# Substitutions in a nanobody against a bacterial plasmid stabilization protein

Target, a bacterial plasmid stabilization protein: MPAYKVSITSAAERDIDESVKYICRDNTAAADKWLREILDRIAFLEKFPARAPRIPEFSAVGEDYRHLVFRNHRIVFRIKGKAVIVMRVVHSARLLELDEHRE

Starting nanobody (VHH): QVQLQESGGGLVQAGGSLRLSCAASEHSFRFRPLGWFRQAPGKEREFVAAISRSGSSTYYADSVKGRFTISRDNAKRTQYLQMSSLKPEDTAVYYCAANRFVTDYFEEEDFAYWGQGTQVTVSS

The two are predicted to dock like this:
């Protein structure tokens, strides 16, 4: 059995959709490749998600926000018990804001 | 949120075949475990079939084994239920479902996104 179950918030789903649309403007094949690779990387968080570095500006005692950079995007996720919750998937250069109403 | 739309239901004679389809609005659909459930009038919704994220593992309720085949086409964000040797007791509303998690391992209780359902009626 995997150590963690991985879910994706509505905000992260929208982020992914927006990135696919943006990349498709230039190259449909590149967008499909990016999508496959980003989702495979997200699913792989079922293994060893705690090896990813914490996000200092969003972490407090008892909260466990982490990130990794992949394909020029930052995958922001939270570890809660046996769950990994992907909060955002944003271009690496973008200012990051988190909203506690995210699923 | 994942939004699911079933199609392919209808009226068919016993012994016949139907293929149900389910399309999704979100790209993460391609990487979720997927399933089909059904509900006959006056009965509880019951599990029919499930397929793993990769498509490598399939699971079936005993009542449909050997007659139904679940499959998925991740490029089209679509899953299918091929139903053969249909019986009147297969009459039900069939629901497409997607798992809350993007994971290889899953449990039936984790299915959280549901379509509106498509009616399948099998006449004797």
């Amino acid at each position: 059995m995997p150590a963690y179950k991985v879910s994706i918030t509505s905000a992260a789903e929208r982020d992914i959709d927006e990135s696919v649309k943006y990349i498709c403007r230039d190259n449909t094949a590149a967008a499909d490749k990016w999508l496959r690779e980003i989702l495979d990387r997200i699913a792989f968080l079922e293994k060893f998600p705690a090896r990813a570095p914490r996000i200092p500006e969003f972490s407090a005692v008892g909260e466990d926000y982490r990130h990794l950079v992949f394909r020029n995007h930052r995958i922001v996720f939270r570890i809660k018990g046996k769950a990994v919750i992907v909060m955002r998937v944003v271009h690496s250069a973008r200012l990051l804001e988190l909203d506690e109403h995210r699923e | 949120q994942v939004q699911l739309q079933e199609s392919g239901g209808g009226l068919v004679q016993a012994g016949g075949s139907l293929r149900l389809s389910c399309a999704a609005s979100e790209h993460s659909f391609r990487f979720r475990p997927l399933g089909w459930f059904r509900q006959a009038p006056g009965k509880e919704r019951e599990f029919v079939a499930a397929i793993s994220r990769s498509g490598s593992s399939t699971y079936y309720a005993d009542s449909v084994k050997g007659r139904f085949t679940i499959s998925r086409d991740n490029a089209k964000r679509t899953q299918y239920l091929q139903m053969s040797s249909l019986k009147p007791e297969d009459t039900a509303v069939y629901y497409c479902a997607a798992n809350r998690f993007v994971t290889d391992y899953f449990e039936e209780e984790d299915f959280a996104y549901w379509g509106q359902g498509t009616q399948v009626t099998v006449s004797s």

The site on the target combined a strand, Lys5 to Ile8, with a helical surface where acidic residues such as Glu13, Asp17, Asp32 and Asp40 lay among hydrophobic ones such as Ile16, Leu35, Leu39 and Ile42. The binder's CDR1 and CDR2 loops faced the helices, while CDR3 met the strand. Residues are numbered sequentially along each chain, not by an antibody convention. All structures and binding effects described here were computed, not measured.

## Y105T

In the starting design, Tyr105 of the binder's CDR3 rested against target Pro2. Binding after Y105T was predicted to be stronger, and this design became the current lead. Thr105 lay against target Lys5, and binder Thr103 gained a hydrogen bond to the backbone of target Val6. The smaller side chain may have let the loop settle along the strand.

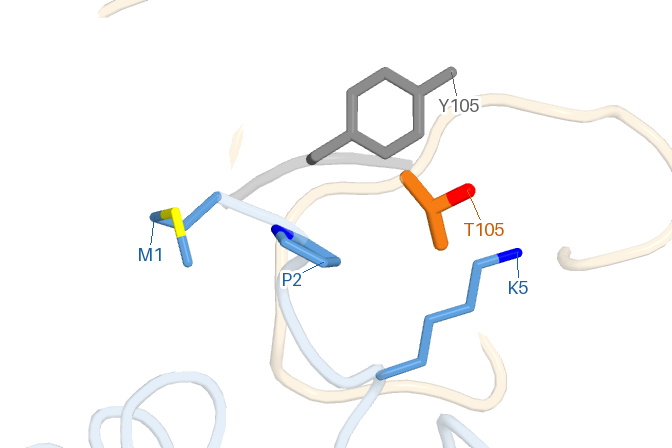
Y105T near target Met1, Pro2 and Lys5, with the old side chain gray, the new one orange and target residues blue. In every panel, a dashed line is a polar contact in that particular model; the description keeps to bonds found in a majority of the models.

## F101K/V102L

Binder Phe101 covered target Lys5, Val6 and Ser7, while its neighbor Val102 touched target Val6 and Ile8 and paired backbones with Val6. The computed verdict on F101K/V102L was strongly destabilizing for binding, and the lead was kept. The variant could not be placed reliably on the target, so contacts could not explain the loss.

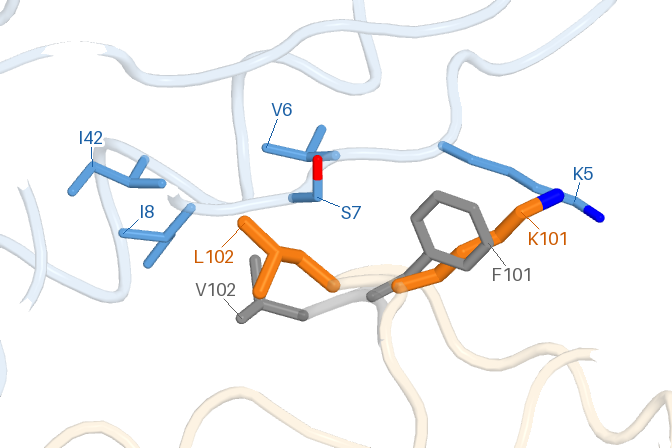
F101K/V102L laid onto the earlier pose, with target Lys5, Val6, Ser7, Ile8 and Ile42.

## R32Y/V102I

Arg32 in the binder's CDR1 formed a salt bridge with target Glu13, and binder Val102 sat against target Val6 and Ile8. In predicted binding, the R32Y/V102I variant was improved, and it became the current lead.

Tyr32 hydrogen-bonded to Glu13 and packed against it. Ile102 kept the strand contacts and also reached target Ile42 and Ala43, suggesting that its extra carbon filled hydrophobic space. An unfavorable approach of binder Glu26 to target Glu13 also disappeared. Neither substitution could be credited alone.

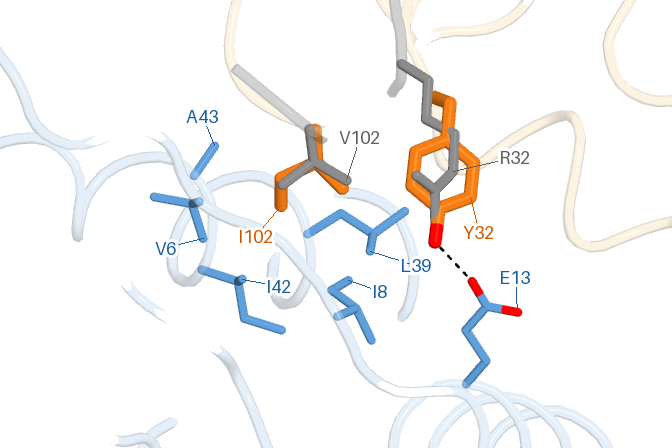
R32Y/V102I with target Val6, Ile8, Glu13, Leu39, Ile42 and Ala43.

## S28N/F31W

In the current lead, binder Ser28 only grazed target Glu13, and binder Phe31 lay on target Glu13, Ile16 and Leu39. The predicted binding call for S28N/F31W was a gain, and both substitutions were carried forward.

Asn28 hydrogen-bonded to Glu13, while Trp31 kept the phenylalanine's partners and added target Asp17 and Leu35. Binder Ile102 exchanged its contact with target Ile8 for one with Leu39. The broader ring, the added hydrogen bond or both could have supplied the benefit.

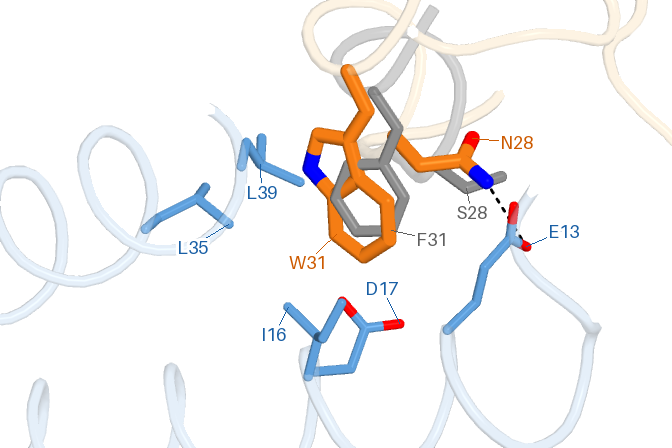
S28N/F31W with target Glu13, Ile16, Asp17, Leu35 and Leu39.

## Y32H/I102Y

Binder Tyr32 hydrogen-bonded to target Glu13, and binder Ile102 nestled among target Val6, Leu39, Ile42 and Ala43. Binding after Y32H/I102Y was predicted to be much weaker, so the lead stood. No dependable pose emerged. Histidine may have been too short or tyrosine too bulky, but both ideas remained conjecture.

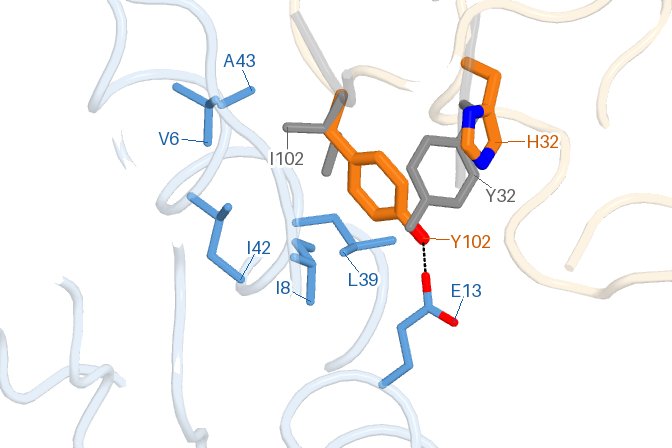
Y32H/I102Y with target Val6, Ile8, Glu13, Leu39, Ile42 and Ala43.

## Y32I/T105Y

This design replaced binder Tyr32, the partner of target Glu13, and restored tyrosine at binder position 105, where threonine touched target Lys5. The pair was computed to be strongly destabilizing for binding and was dropped.

Ile32 found no lasting contact. Tyr105 still touched Lys5, but binder Thr103 lost its hydrogen bond to target Val6. Either substitution could have done the damage, which a new salt bridge from binder Glu107 to target Lys5 did not offset.

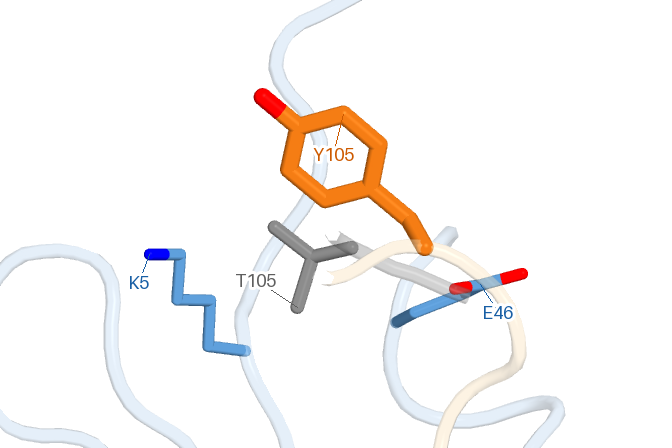
T105Y with target Lys5 and Glu46.

## R53N/R100T

Arg53 in the binder's CDR2 formed a salt bridge with target Asp40 and a hydrogen bond to the backbone of target Leu39, whereas binder Arg100 merely brushed target Ser7. In modelled binding, the R53N/R100T variant was severely impaired, and the lead was retained.

Asn53 scarcely reached Leu39, Thr100 made no persistent contact, and binder His27 lost its hold on target Asp17. Shortening residue 53 plausibly contributed, although a role for Arg100 could not be excluded.

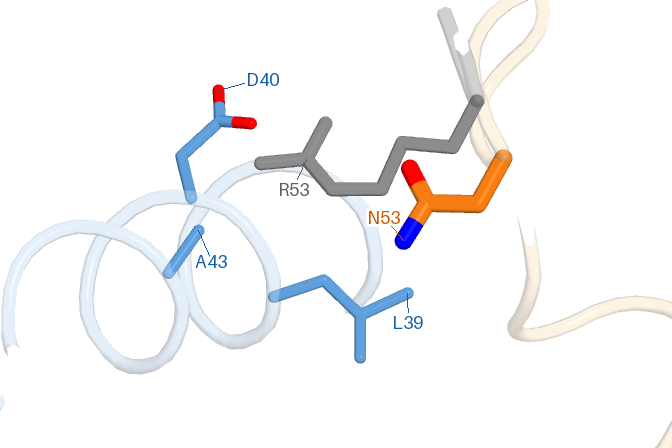
R53N with target Leu39, Asp40 and Ala43.

## Y32G

Y32G removed the binder's phenol side chain, which had hydrogen-bonded to target Glu13. The computed binding call was a large loss, and tyrosine stayed. Gly32 had no stable partner, and binder His27 and Asn28 lost their hydrogen bonds to target Asp17 and Glu13, respectively, although binder Arg30 gained a salt bridge to Glu13. Tyrosine therefore seemed to help position the rest of CDR1.

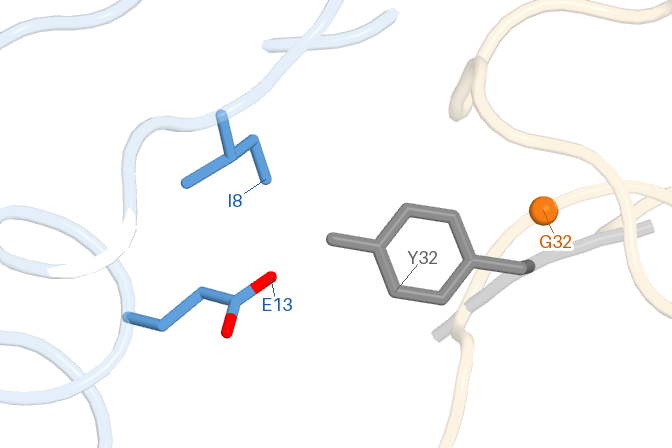
Y32G with target Ile8 and Glu13.

## T103V

Binder Thr103 hydrogen-bonded to the backbone of target Val6 and touched target Val6, Ala43 and Glu46. Binding after T103V was predicted to be about the same, and the lead kept threonine. Valine, similar in shape but lacking the hydroxyl, preserved the packing without the hydrogen bond. Shape apparently mattered more here than polarity.

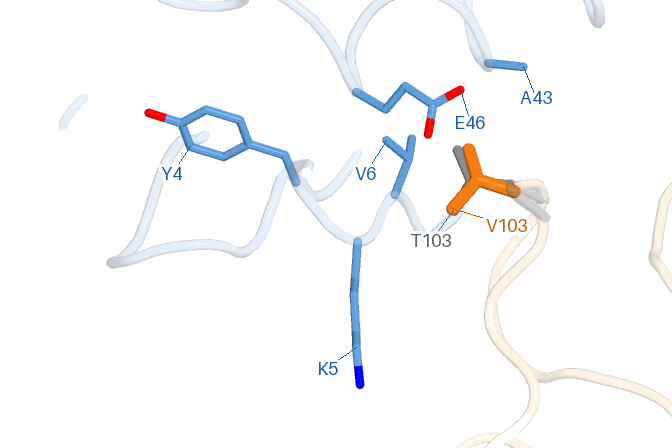
T103V with target Tyr4, Lys5, Val6, Ala43 and Glu46.

## W31Y

Binder Trp31 spanned target Glu13, Ile16, Asp17, Leu35 and Leu39. The predicted verdict on W31Y was destabilizing for binding, and it was not adopted. Tyr31 gained a hydrogen bond to Asp17 but no longer packed against that residue or Ile16. The polar contact probably did not repay the lost coverage.

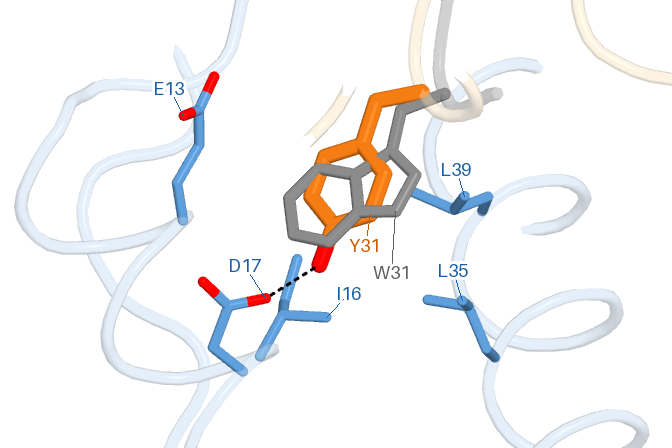
W31Y with target Glu13, Ile16, Asp17, Leu35 and Leu39.

## Y32D

Y32D put a carboxylate where the binder's tyrosine had bonded to target Glu13. In computed binding, the variant was greatly impaired, leaving the lead in place. The aspartate held no steady contact and the pose shifted. Binder His27 and Asn28 lost their hydrogen bonds, and binder Arg30 lost its salt bridge to target Asp32. Short reach, perhaps compounded by repulsion from the acidic surface, was the likely cause.

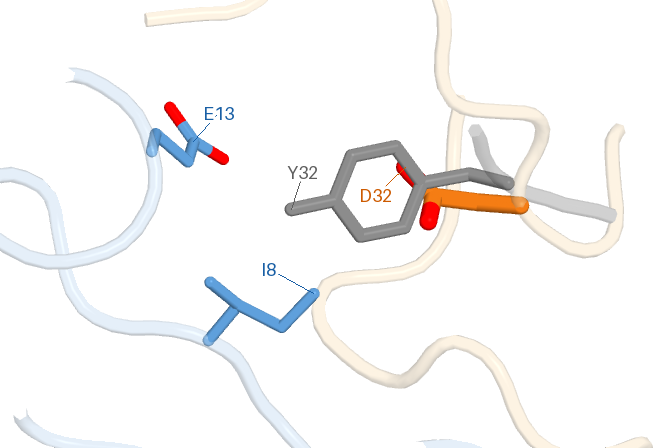
Y32D with target Ile8 and Glu13.

## R53H

Binder Arg53 engaged target Leu39 and Asp40 through both packing and polar contacts. The predicted binding call for R53H was essentially no change, and arginine remained in the lead. His53 made only a hydrogen bond to Asp40, which suggested that a polar link to this acid could serve without a full salt bridge.

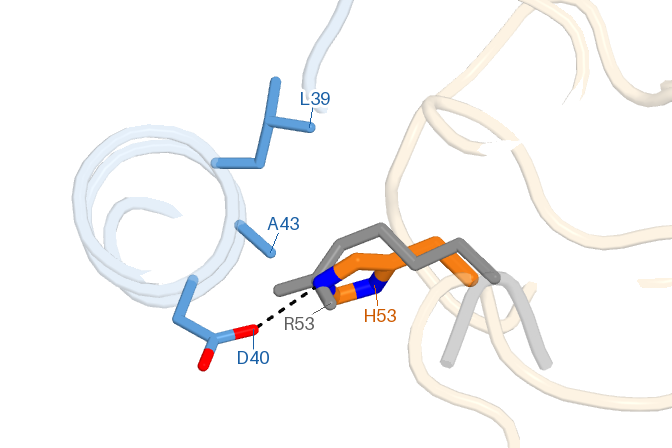
R53H with target Leu39, Asp40 and Ala43.

## R53M

R53M exchanged the same binder arginine, paired with target Asp40, for a long nonpolar side chain. Binding afterward was predicted to be weaker, and the design was set aside. Met53 leaned on target Leu39 but did not engage Asp40. Taken with the histidine result, this pointed to the polar link as the more useful part of arginine's role.

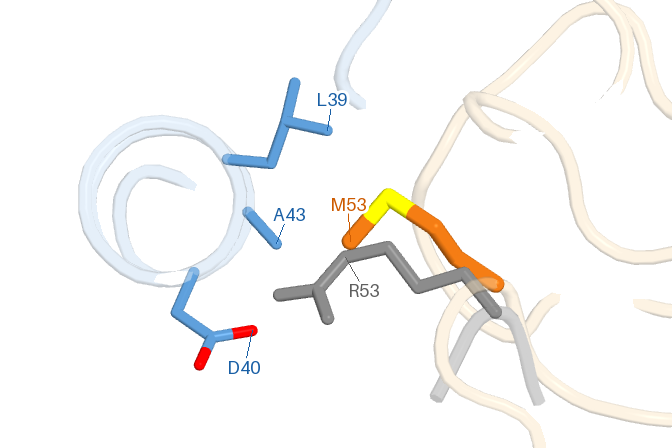
R53M with target Leu39, Asp40 and Ala43.

## F101L

Binder Phe101 lay along target Lys5, Val6 and Ser7. F101L was computed to be strongly destabilizing for binding, and phenylalanine was kept. Leu101 touched only Lys5, and binder Thr105 lost its own contact with that lysine. A flat ring probably covered the strand in a way that a branched aliphatic group could not.

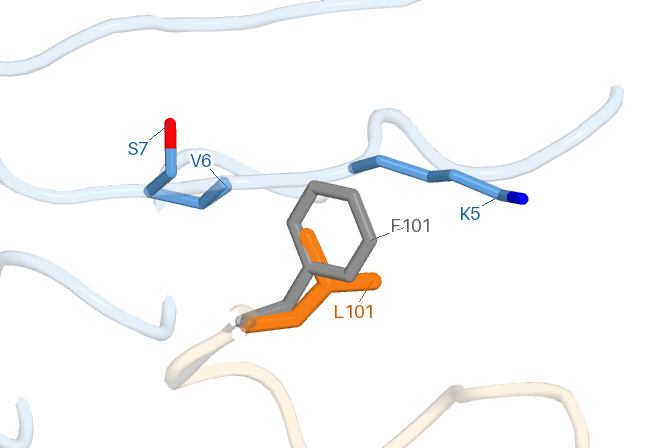
F101L with target Lys5, Val6 and Ser7.

## W31L

The indole of binder Trp31 stretched from target Glu13, Ile16 and Asp17 to Leu35 and Leu39. In predicted binding, the W31L variant was impaired, and the lead held. Leu31 reached only Glu13 and Leu39, and binder Arg30 gave up its salt bridge to target Asp32. As with tyrosine, the smaller side chain appeared to leave part of the patch uncovered.

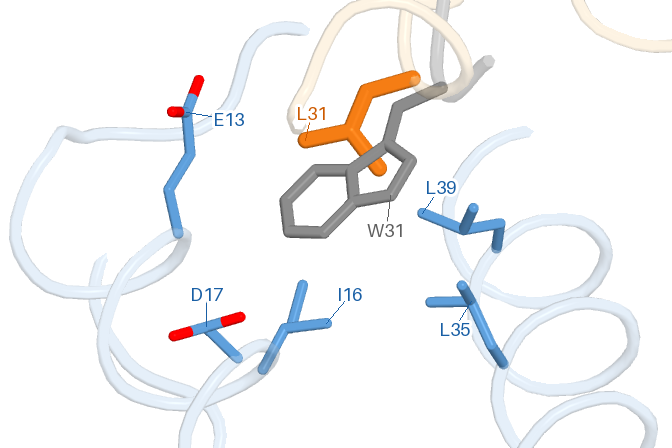
W31L with target Glu13, Ile16, Asp17, Leu35 and Leu39.

## I102R/D110N

Binder Ile102 occupied the patch formed by target Val6, Leu39, Ile42 and Ala43, and binder Asp110 formed a salt bridge with target Lys5. The modelled binding call for I102R/D110N was a large loss, and neither substitution was kept. The pose was too uncertain to interpret. A charge in a hydrophobic patch and a lost ion pair were both plausible costs.

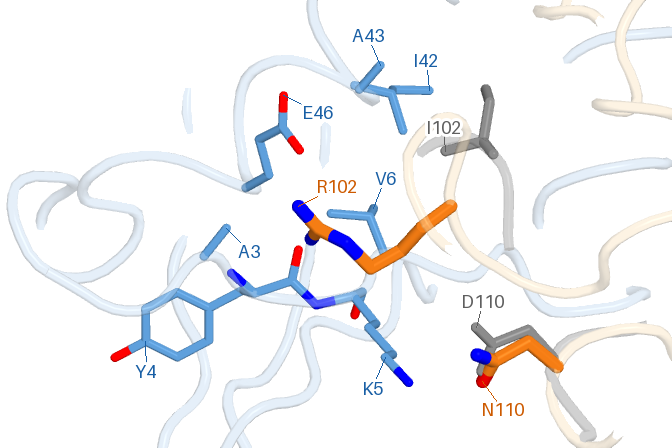
I102R/D110N laid onto the earlier pose, with target residues including Lys5, Val6, Ile42 and Ala43.

## R53K/D110Y

Binder Arg53 and Asp110 formed salt bridges with target Asp40 and Lys5, respectively. Binding after R53K/D110Y was predicted to be far weaker, and the lead was unchanged. The nanobody adopted a different pose, in which Lys53 paired with target Glu13 and Tyr110 had no consistent partner. Disturbing both anchors may have released the earlier orientation, but the effect of lysine alone remained unknown.

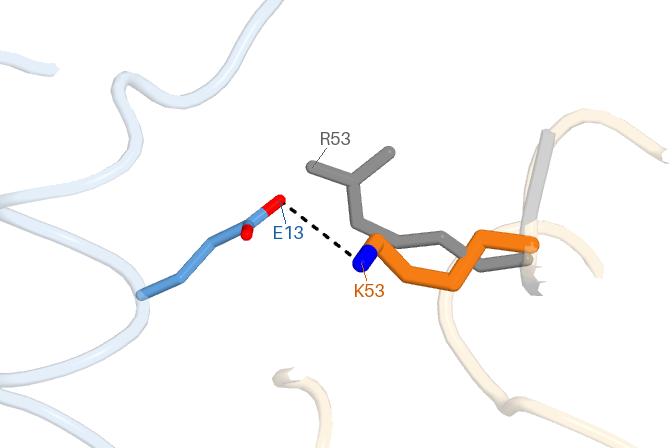
R53K with target Glu13, the old binder laid onto the new pose.

## W31H/T103R

Binder Trp31 covered the helical patch around target Ile16 and Leu35, while binder Thr103 touched target Val6, Ala43 and Glu46. The computed verdict on W31H/T103R was strongly destabilizing for binding, and the pair was discarded.

In a different pose, His31 touched only target Leu39, and Arg103 formed a salt bridge with target Asp17. The smaller ring, the long charged side chain or both may have been incompatible with the earlier fit.

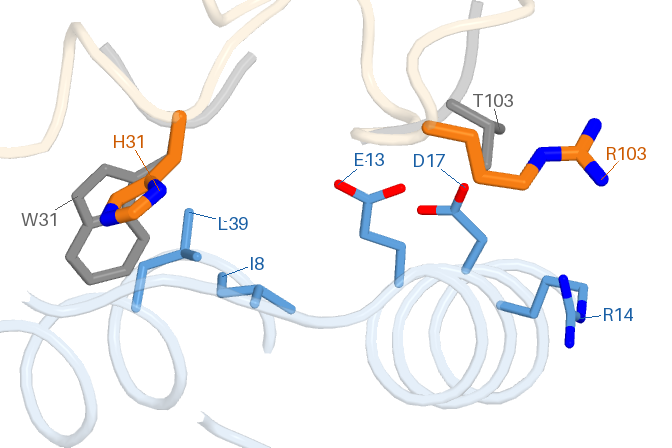
W31H/T103R with target Ile8, Glu13, Arg14, Asp17 and Leu39, the old binder laid onto the new pose.

## Y32T

Y32T kept a hydroxyl at the binder position that had hydrogen-bonded to target Glu13, but on a shorter side chain. In predicted binding, the variant was severely impaired, and tyrosine was retained. Thr32 made no sustained contact, binder Arg30 lost its salt bridge to target Asp32, and binder Trp31 lost touch with target Asp17. A hydroxyl seemed insufficient without the reach and bulk of the ring.

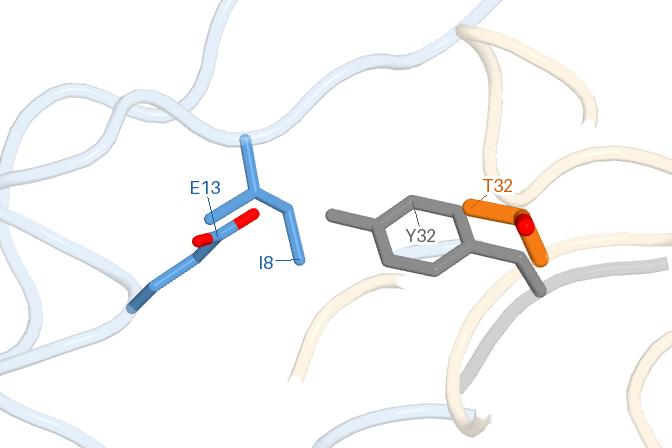
Y32T with target Ile8 and Glu13.

## The resulting design and the target's preferences

The best design was S28N/F31W/R32Y/V102I/Y105T. It was predicted to bind far better than the starting nanobody, and its interface was modelled with confidence.

Final sequence: QVQLQESGGGLVQAGGSLRLSCAASEHNFRWYPLGWFRQAPGKEREFVAAISRSGSSTYYADSVKGRFTISRDNAKRTQYLQMSSLKPEDTAVYYCAANRFITDTFEEEDFAYWGQGTQVTVSS

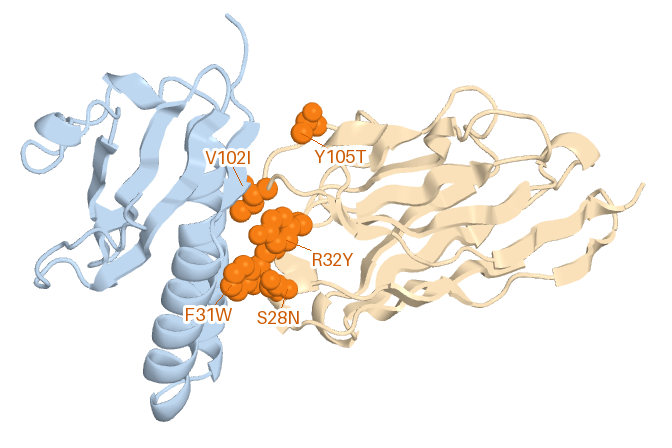
The whole final complex, with the target pale blue, the binder pale orange and the side chains that differ from the start as orange spheres.

Against the helices, the predictions favored large aromatic residues in the binder's CDR1. Tryptophan at position 31 covered the patch around target Ile16, Leu35 and Leu39 better than tyrosine or leucine. Tyrosine at 32 reached target Glu13 and appeared to support the polar contacts of binder His27, Asn28 and Arg30. At binder position 53, they favored a polar partner for target Asp40, either arginine or histidine.

Along the strand, they favored phenylalanine at binder position 101 and a compact, branched residue at 103, where threonine and valine were comparable. Threonine was preferred to tyrosine at 105. The best design also had isoleucine at 102, pairing backbones with target Val6 and filling the adjacent hydrophobic patch, and aspartate at 110 opposite target Lys5, although neither position was varied alone.

The predictions argued most clearly against small residues at binder position 32 and leucine at 101, and less strongly against shrinking residue 31 or making 53 nonpolar. Positive charges at 101 to 103 also accompanied large predicted losses, but always alongside a second substitution.